User: The target is a helix-turn-helix protein from Hyphomicrobiales.

Target sequence: MDIQQRVGQNIKSARTAAGLSQWQLVARIEALAEDTGVDQSYLSGLEAGRRNPTLQTLWLVAQALGVPLTQITDDGAIQAPG

Starting antibody Fv, numbered sequentially along each chain: VH: QVQLTESGPGLVAPSQSLSITCTVSGFSLASSSLHWVRQPPGKGLEWLVVIWSDGEIDYNSALKSRLSISKDNSKSQVFLKMNSLQTDDTAMYYCARGSRHDYWGQGTTLTVSS VL: DIELTQSPATLSVTPGDSVSLSCRASQSVDHSVHWYQQKSHESPRLLIKYAFLRLSGIPSRFSGSGSGTDFTLSINSVETEDFGMYFCQQSLDDYKTFGGGTKLEIK

Predicted starting complex, target first:
């Protein structure tokens, strides 16, 4: 599973845990920054791992979800020492 | 303030290519998407293409083979090219900001005629 | 590709009348339908996003409703400046299809 697929899965998991549809998440993103260039079709592709978003886009998604950016960018391949 | 301005050739012969430029101000192409929409005289709106902030592109599937789009973030410009023009490509061509097209340029007219 | 069918093609009304404009999608688009107004010789203007969210500065006589496949733009007490074309657009799909438009004209 590549990093785009991993990040996409993290976004979808956080969105569904927040009880948000894709359009509701996009609307929240638009409320944070007047034009972020994200729509429902872009978000669908992002969750499916078909997009390579900018850091700014990921940061706005994390803010709209109310989660830390590290939750969105967690690649699962690197483990922190215990 | 947000502004978009289209510039293009005005009149082009059939089979040639359209090249038009959208110049923007008041926002960054690095954080916004830019869409092209056309409107033939007396007809409705036809969405053509988007270039996303990350440079990825989505197309009107019927026109994909004839369209190319690029941007230069440092110049605040988006470039649209359409090949193999025919008379039914005659239209007003608009650029529009963002997913919701909250700001539009005034448009530039393309006439395809001998 | 998702097709949007707008009806009626033309509405002829007197100022003060209330009207409803229909937009129907060929498949569900959830709430991802947006309404634009275009007056003669002007660029389109966004009125309503996500079926019902009115943009700042748009008069409250404009309202949107619907989800899935059936969407309505309502104008309560049409004013003279409201005459023009109205378009719906969907953004669920990569190809951001517009409807064919409804012309609102003076009777």
């Amino acid at each position: 599973m590549d990093i785009q697929q991993r990040v996409g899965q993290n976004i979808k998991s956080a969105r569904t845990a927040a009880g948000l549809s894709q359009w509701q998440l996009v609307a929240r993103i638009e409320a944070l920054a007047e034009d972020t260039g994200v729509d429902q079709s872009y978000l669908s592709g992002l969750e499916a791992g078909r997009r390579n978003p900018t850091l700014q886009t990921l940061w706005l998604v994390a803010q709209a979800l109310g989660v830390p950016l590290t939750q969105i960018t967690d690649d699962g391949a690197i483990q922190a020492p215990g | 303030q947000v502004q978009l301005t289209e510039s293009g050739p005005g009149l082009v012969a059939p089979s040639q290519s359209l090249s038009i430029t959208c110049t923007v101000s008041g926002f960054s192409l690095a954080s916004s998407s830019l869409h092209w929409v056309r409107q033939p005289p007396g007809k409705g709106l036809e969405w053509l293409v988007v270039i996303w902030s990350d440079g990825e592109i989505d197309y009107n599937s019927a026109l994909k083979s004839r369209l190319s789009i690029s941007k230069d973030n440092s110049k605040s410009q988006v470039f649209l090219k359409m090949n193999s023009l025919q008379t039914d490509d005659t239209a007003m061509y608009y650029c529009a900001r963002g997913s919701r097209h909250d700001y539009w340029g005034q448009g530039t007219t393309l006439t395809v005629s001998s | 590709d998702i097709e949007l069918t707008q009806s009626p093609a033309t509405l002829s009304v007197t100022p003060g009348d209330s009207v409803s404009l229909s937009c129907r999608a060929s498949q569900s688009v959830d709430h991802s339908v947006h309404w634009y107004q275009q007056k003669s010789h002007e660029s389109p203007r966004l009125l309503i996003k996500y079926a019902f969210l009115r943009l700042s500065g748009i008069p409250s006589r404009f309202s949107g409703s619907g989800s899935g496949t059936d969407f309505t733009l309502s104008i309560n007490s049409v004013e003279t400046e409201d005459f023009g074309m109205y378009f719906c657009q969907q953004s669920l799909d990569d190809y951001k299809t517009f409807g064919g438009g409804t012309k609102l004209e003076i009777k």

Expert: Every structure and binding effect described here is a computational prediction rather than a measurement.

User: The first round combines heavy S32A and light S91G. Claim: this variant binds better than the starting design. Agree or disagree?

Expert: Disagree; predicted binding is about equal, so the starting design remains the parent. Heavy S32 in CDR-H1 hydrogen-bonds to target D35, including its backbone, whereas alanine simply rests against it, which may be compensation enough. Light 91 only grazes the target as either serine or glycine.

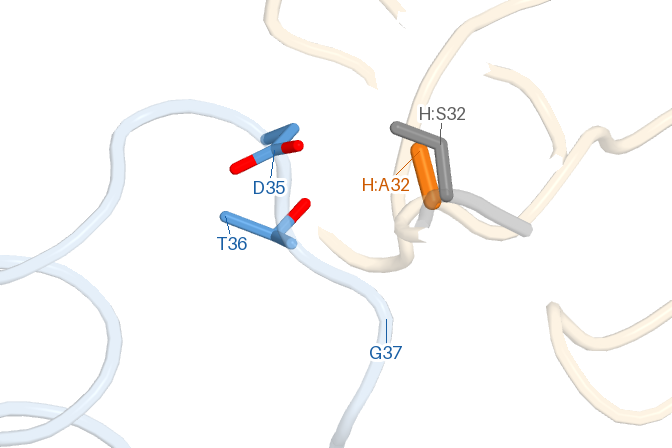
Heavy S32A beside target D35, T36 and G37, with the old side chain gray, the new one orange and target residues blue. Throughout, dashed lines are the polar contacts of just the one model drawn; the description keeps to bonds found in a majority of the models.

User: With heavy D54I, would the binder hold the target more firmly?

Expert: No, far less firmly in the prediction. Heavy D54 in CDR-H2 hydrogen-bonds to target Y42. Isoleucine has no polar group to do that and only brushes target N52. Heavy S99 also loses its bond to the target V38 backbone. The aspartate's hydrogen bond probably matters.

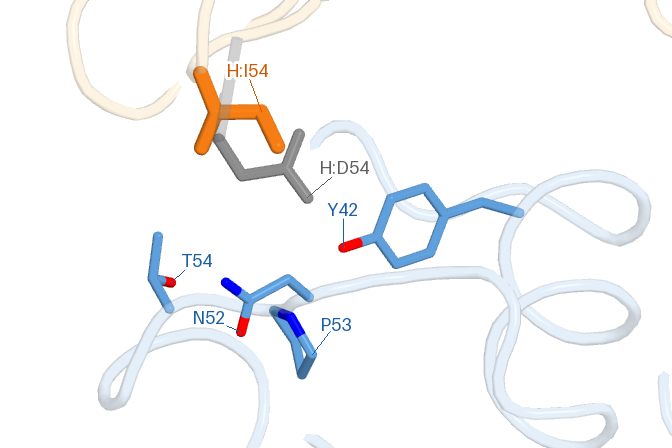
Heavy D54I near target Y42, N52, P53 and T54.

User: Would heavy R97K disrupt binding?

Expert: Yes, predicted binding is severely disrupted. In CDR-H3, both arginine and lysine lie against target D35 and form a salt bridge with it, so the contacts don't explain the drop. Positive charge alone appears insufficient here.

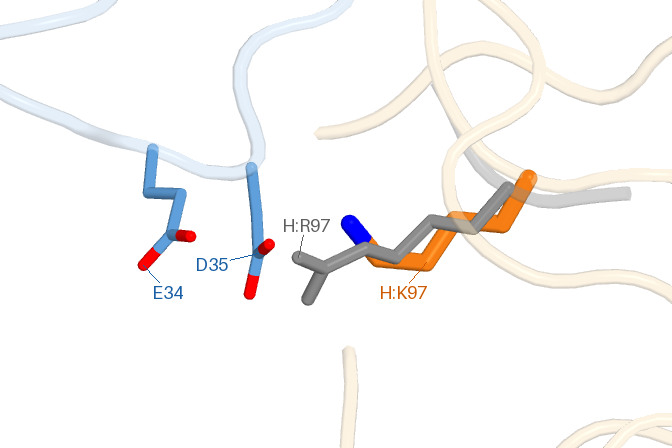
Heavy R97K beside target E34 and D35.

User: True or false: with heavy S99G, the binder no longer binds as well as the parent.

Expert: False; it is predicted to bind better, and becomes the parent. Heavy S99 in CDR-H3 hydrogen-bonds to the backbone of target V38 and D39 and presses on D39. Glycine gives up those contacts, while heavy S33 settles against target G37. Removing the side chain may let this target loop sit more comfortably.

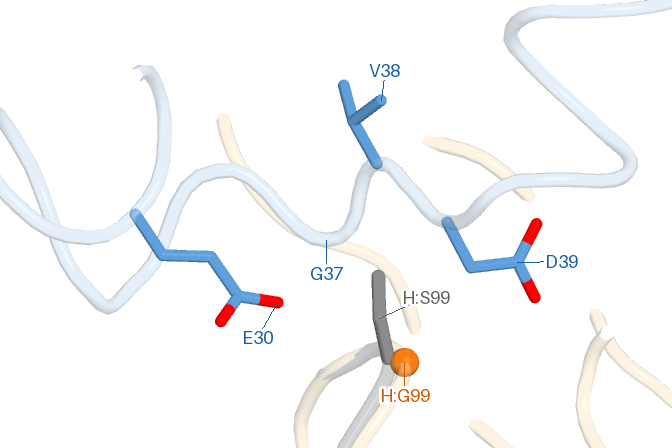
Heavy S99G near target G37, V38 and D39.

User: Claim: light S32A with light S91E improves on the parent. Agree or disagree?

Expert: Disagree; modelled binding is worse, and the parent stays. Alanine at light 32 loses the hydrogen bond to target Q40. Glutamate at light 91 pushes against target D39, bringing two negative charges together. Heavy E56 also loses its salt bridge with target R51. Either replacement could be responsible.

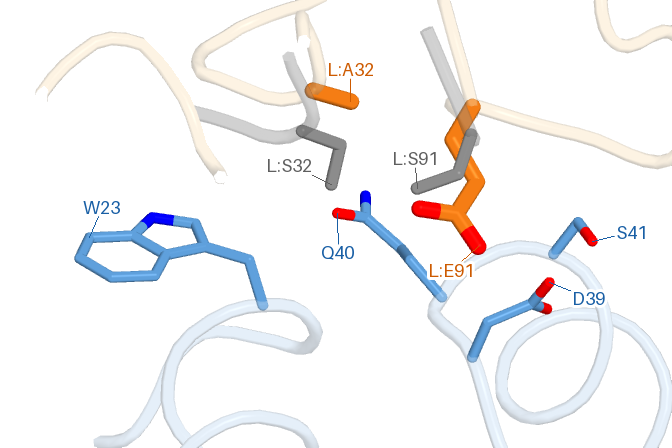
Light S91E and light S32A near target D39, Q40 and S41.

User: Would light D30Q and light L92T give a firmer hold?

Expert: No, the computed hold is much weaker. Light 30 is peripheral either way. Light L92 in CDR-L3 lies against target Q40, a contact the smaller threonine loses. Salt bridges from heavy E56 to target R51 and heavy R100 to target E30 also vanish. The lost packing is a plausible cause, though neither replacement is tested alone.

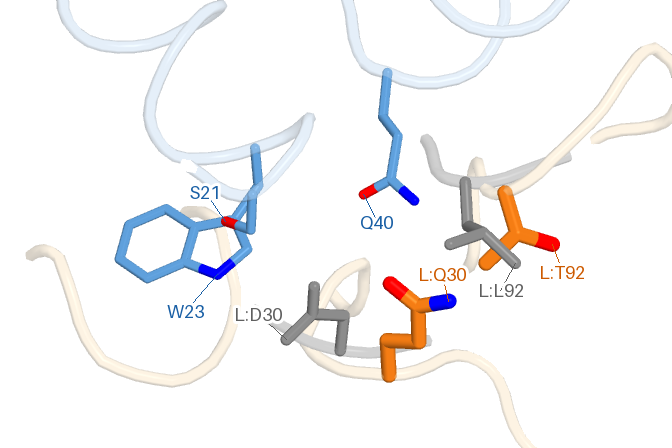
Light L92T and light D30Q near target W23 and Q40.

User: Would light H31Y together with light F52K disrupt binding?

Expert: Yes, the predicted loss is large. Light H31 and light F52 both sit against target W23, and the histidine also hydrogen-bonds to it. Tyrosine keeps the packing without the bond, while lysine hardly reaches the ring. The pair probably weakens an aromatic cradle around that tryptophan.

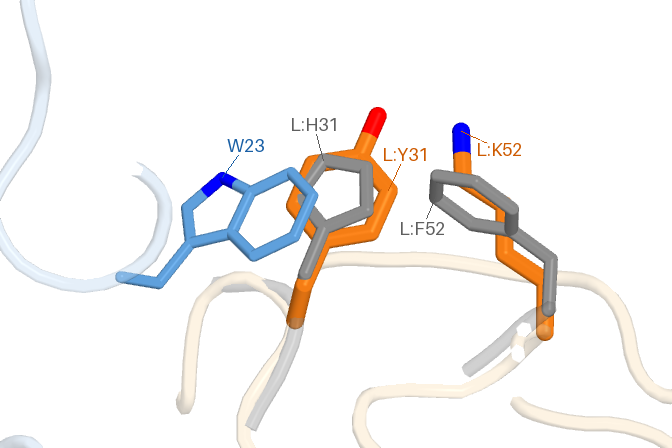
Light H31Y and light F52K around target W23.

User: True or false: with heavy W52M and light S91N, binding falls below the parent's.

Expert: True, and far below in the model. Heavy W52 spreads its broad ring across target G37, D39 and Y42, while the slimmer methionine keeps only Y42. Light 91 makes little contact before or after. Lost coverage is the likelier explanation, although the asparagine may contribute.

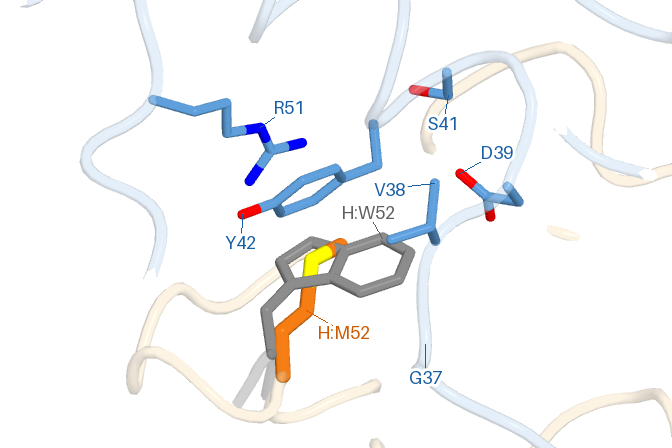
Heavy W52M near target G37, D39 and Y42.

User: Claim: heavy S32A with light D94E makes a better binder. Agree or disagree?

Expert: Disagree; the prediction is about level, and the parent stays. Heavy A32 again touches target D35 without the serine's backbone hydrogen bond. Light E94 preserves the aspartate's salt bridge with target R51, suggesting that either acid can serve there.

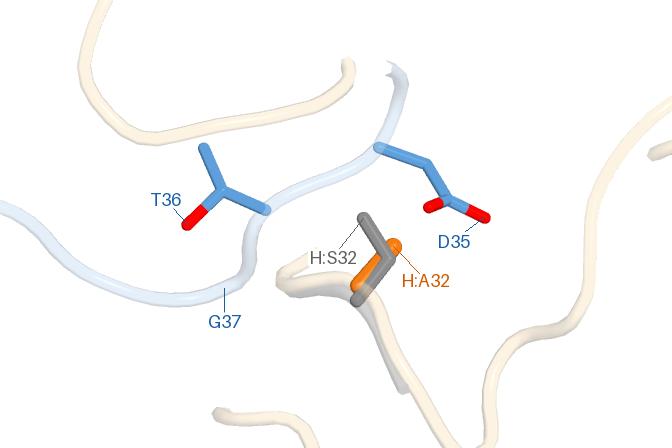
Heavy S32A beside target D35, T36 and G37.

User: If the binder carried heavy S53A and heavy E56D, would it hold on more firmly?

Expert: Yes, the model favors this pair, and both enter the parent. Heavy S53 only skims target T54 and T57, and alanine makes no lasting contact. The shorter acid at heavy 56 keeps the salt bridge with target R51 but no longer packs against it. These contacts don't account for the gain or show which replacement supplies it.

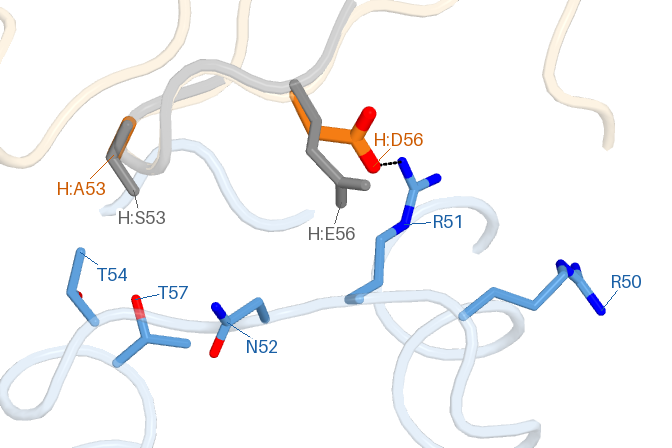
Heavy E56D and heavy S53A near target R51, T54 and T57.

User: Would heavy H101R and light L92Y disrupt binding?

Expert: No, they enhance predicted binding, and both are carried forward. Light Y92 lies against target Q40 as leucine does, now with a flat ring. Heavy 101 goes from no stable contact to grazing target E34. Heavy R97 gains a salt bridge with E34, and heavy R100 gains packing and a backbone hydrogen bond there while losing its salt bridge with target E30. Closer engagement of this acidic loop may help, but the credit can't be divided.

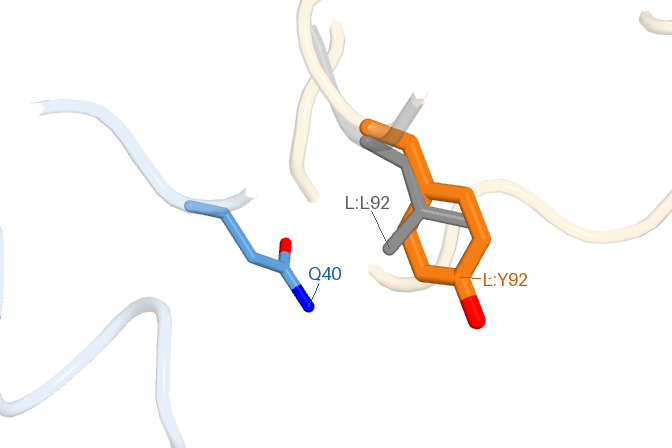
Light L92Y beside target Q40.

User: True or false: heavy R100H leaves the binder weaker than the parent.

Expert: False; it is expected to bind about as well, and the parent stays. Histidine keeps the packing on target E30 and E34 and the backbone-to-backbone bond with E34, none of which requires a positive charge. Heavy R97 loses its salt bridge with E34 at no evident cost.

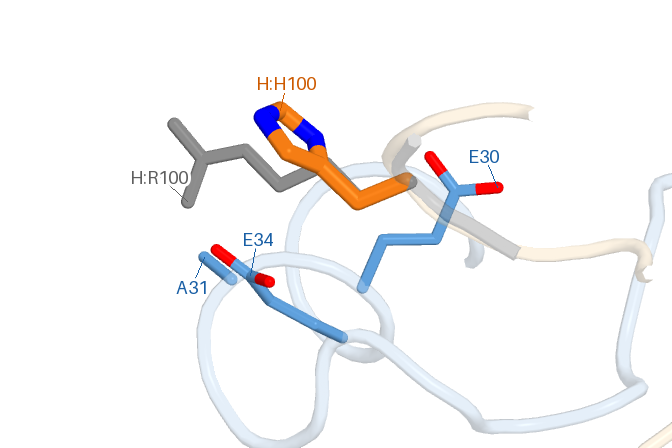
Heavy R100H near target E30, A31 and E34.

User: Claim: heavy D54W with light D93Y binds better than the parent. Agree or disagree?

Expert: Disagree; computed binding is far worse. In this parent, heavy D54 hydrogen-bonds to target Y42 and nestles against Y42, N52 and P53. Tryptophan touches target V38, Y42 and T54 but loses the bond. Light 93 stays marginal, while light Y50 loses hold of target A27 and E30. As with isoleucine, hydrophobic bulk seems a poor substitute at heavy 54, though this round has two replacements.

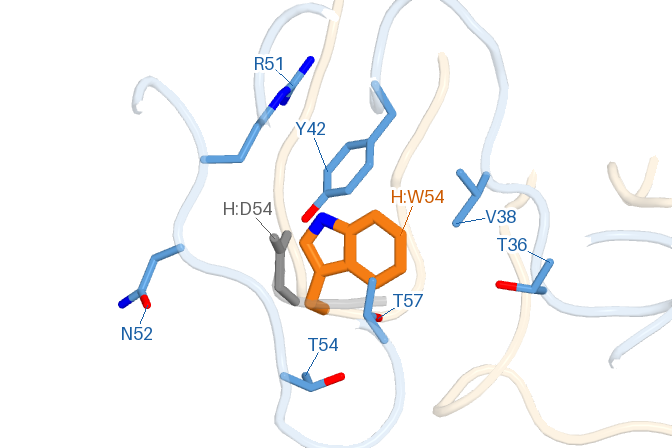
Heavy D54W near target V38, Y42, N52 and T54.

User: Would heavy S31G and heavy D58F tighten the hold?

Expert: No, they are predicted to loosen it. Heavy 31 has only glancing contacts either way. Heavy D58 forms a salt bridge with target R51, whereas phenylalanine merely leans on it. That suggests R51 prefers an acidic partner, although an effect of the glycine can't be excluded.

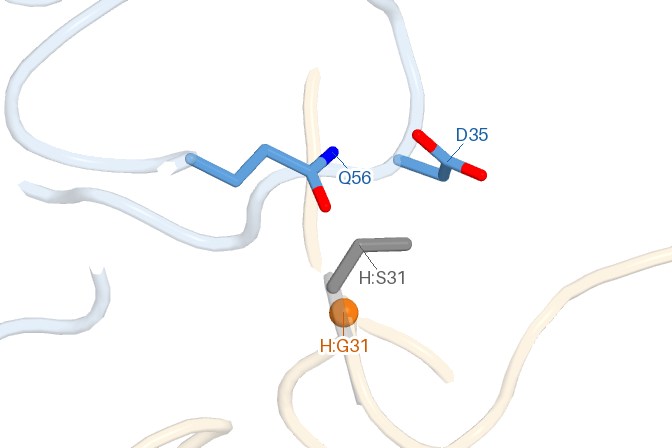
Heavy S31G near target D35 and Q56.

User: Would light L53Q disrupt binding?

Expert: No, modelled binding looks undisturbed, and the parent is kept. Leucine in CDR-L2 just brushes target W23, and glutamine brushes W23 and A27. This edge position probably contributes too little for the added polarity to matter.

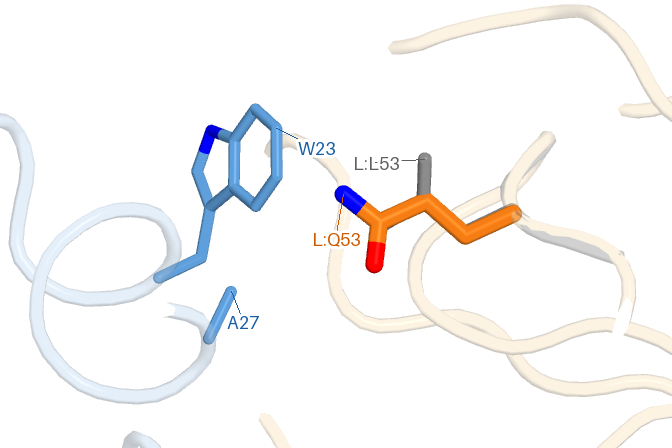
Light L53Q near target W23 and A27.

User: True or false: heavy R100H with light Y50R binds less well than the parent.

Expert: False; the two are predicted to be about equal, so the parent stands. Heavy H100 keeps its contacts with target E34, though not E30. Light Y50 lies along target W23, A27 and E30, hydrogen-bonding to E30. Arginine still covers W23 and A27 and forms a salt bridge with E30, apparently a fair exchange.

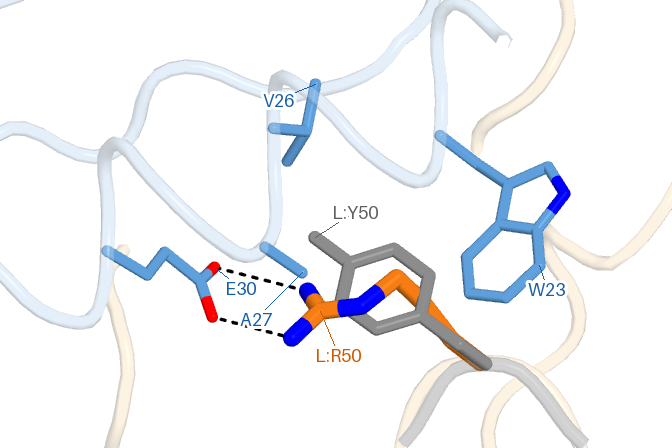
Light Y50R along target W23, V26, A27 and E30.

User: Claim: heavy D54G with heavy G99T is an improvement on the parent. Agree or disagree?

Expert: Disagree; predicted binding is worse. Glycine at heavy 54 gives up the hydrogen bond to target Y42 and the surrounding packing. Threonine at heavy 99 restores a side chain against target V38 and D39, and heavy R100 loses its backbone bond with target E34. Earlier rounds make both replacements suspects.

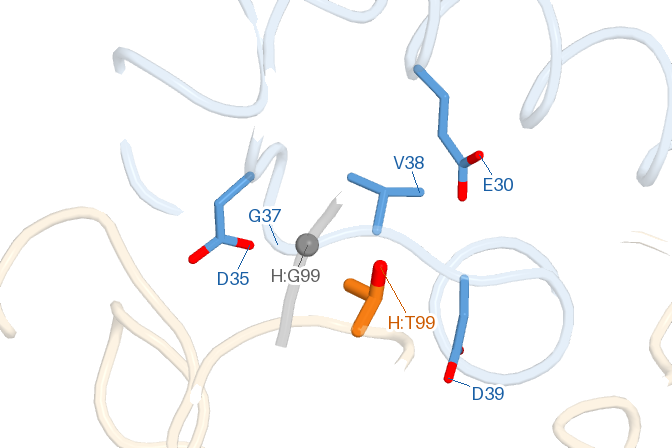
Heavy G99T near target G37, V38 and D39, with the old binder laid onto the new pose.

User: Which design is best overall?

Expert: The one carrying heavy S53A, E56D, S99G and H101R with light L92Y. It is predicted to bind far better than the start, and its interface is modelled with confidence.

Final sequence: VH: QVQLTESGPGLVAPSQSLSITCTVSGFSLASSSLHWVRQPPGKGLEWLVVIWADGDIDYNSALKSRLSISKDNSKSQVFLKMNSLQTDDTAMYYCARGGRRDYWGQGTTLTVSS VL: DIELTQSPATLSVTPGDSVSLSCRASQSVDHSVHWYQQKSHESPRLLIKYAFLRLSGIPSRFSGSGSGTDFTLSINSVETEDFGMYFCQQSYDDYKTFGGGTKLEIK

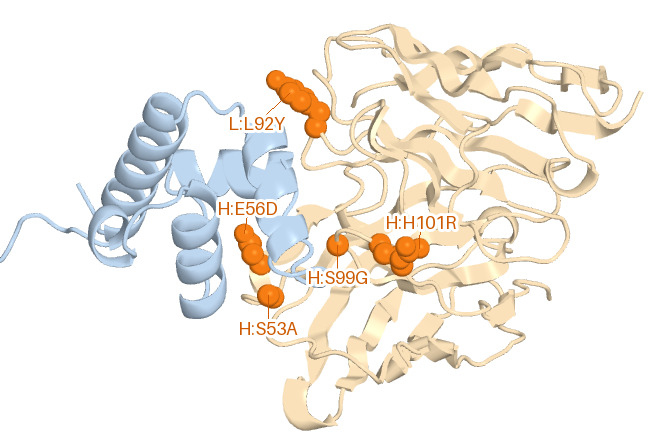
The whole final complex, with the target pale blue, the binder pale orange and side chains that differ from the start as orange spheres.

User: What does this target want from a binder?

Expert: Along the target loop from E34 to D39, the predictions favor arginine at heavy 97 and glycine at heavy 99, with light K96 pairing with target D39. Around target Y42, they favor the broad ring of heavy W52 and the small, hydrogen-bonding heavy D54. Target R51 is met by acids at heavy 56, heavy 58 and light 94.

On the target's helices, the favored design surrounds W23 with light H31, Y50 and F52, pairs E30 with light K49, and meets Q40 with light S32 and a large side chain at light 92. Heavy 32, heavy 100 and light 53 appear tolerant, and light 50 accepts arginine alongside heavy R100H.

The predictions argue most directly against isoleucine at heavy 54 and lysine at heavy 97. Less certainly, since the evidence comes from paired replacements, they discourage placing an acid beside target D39, removing one from R51, or thinning the packing on W23, Q40 and Y42.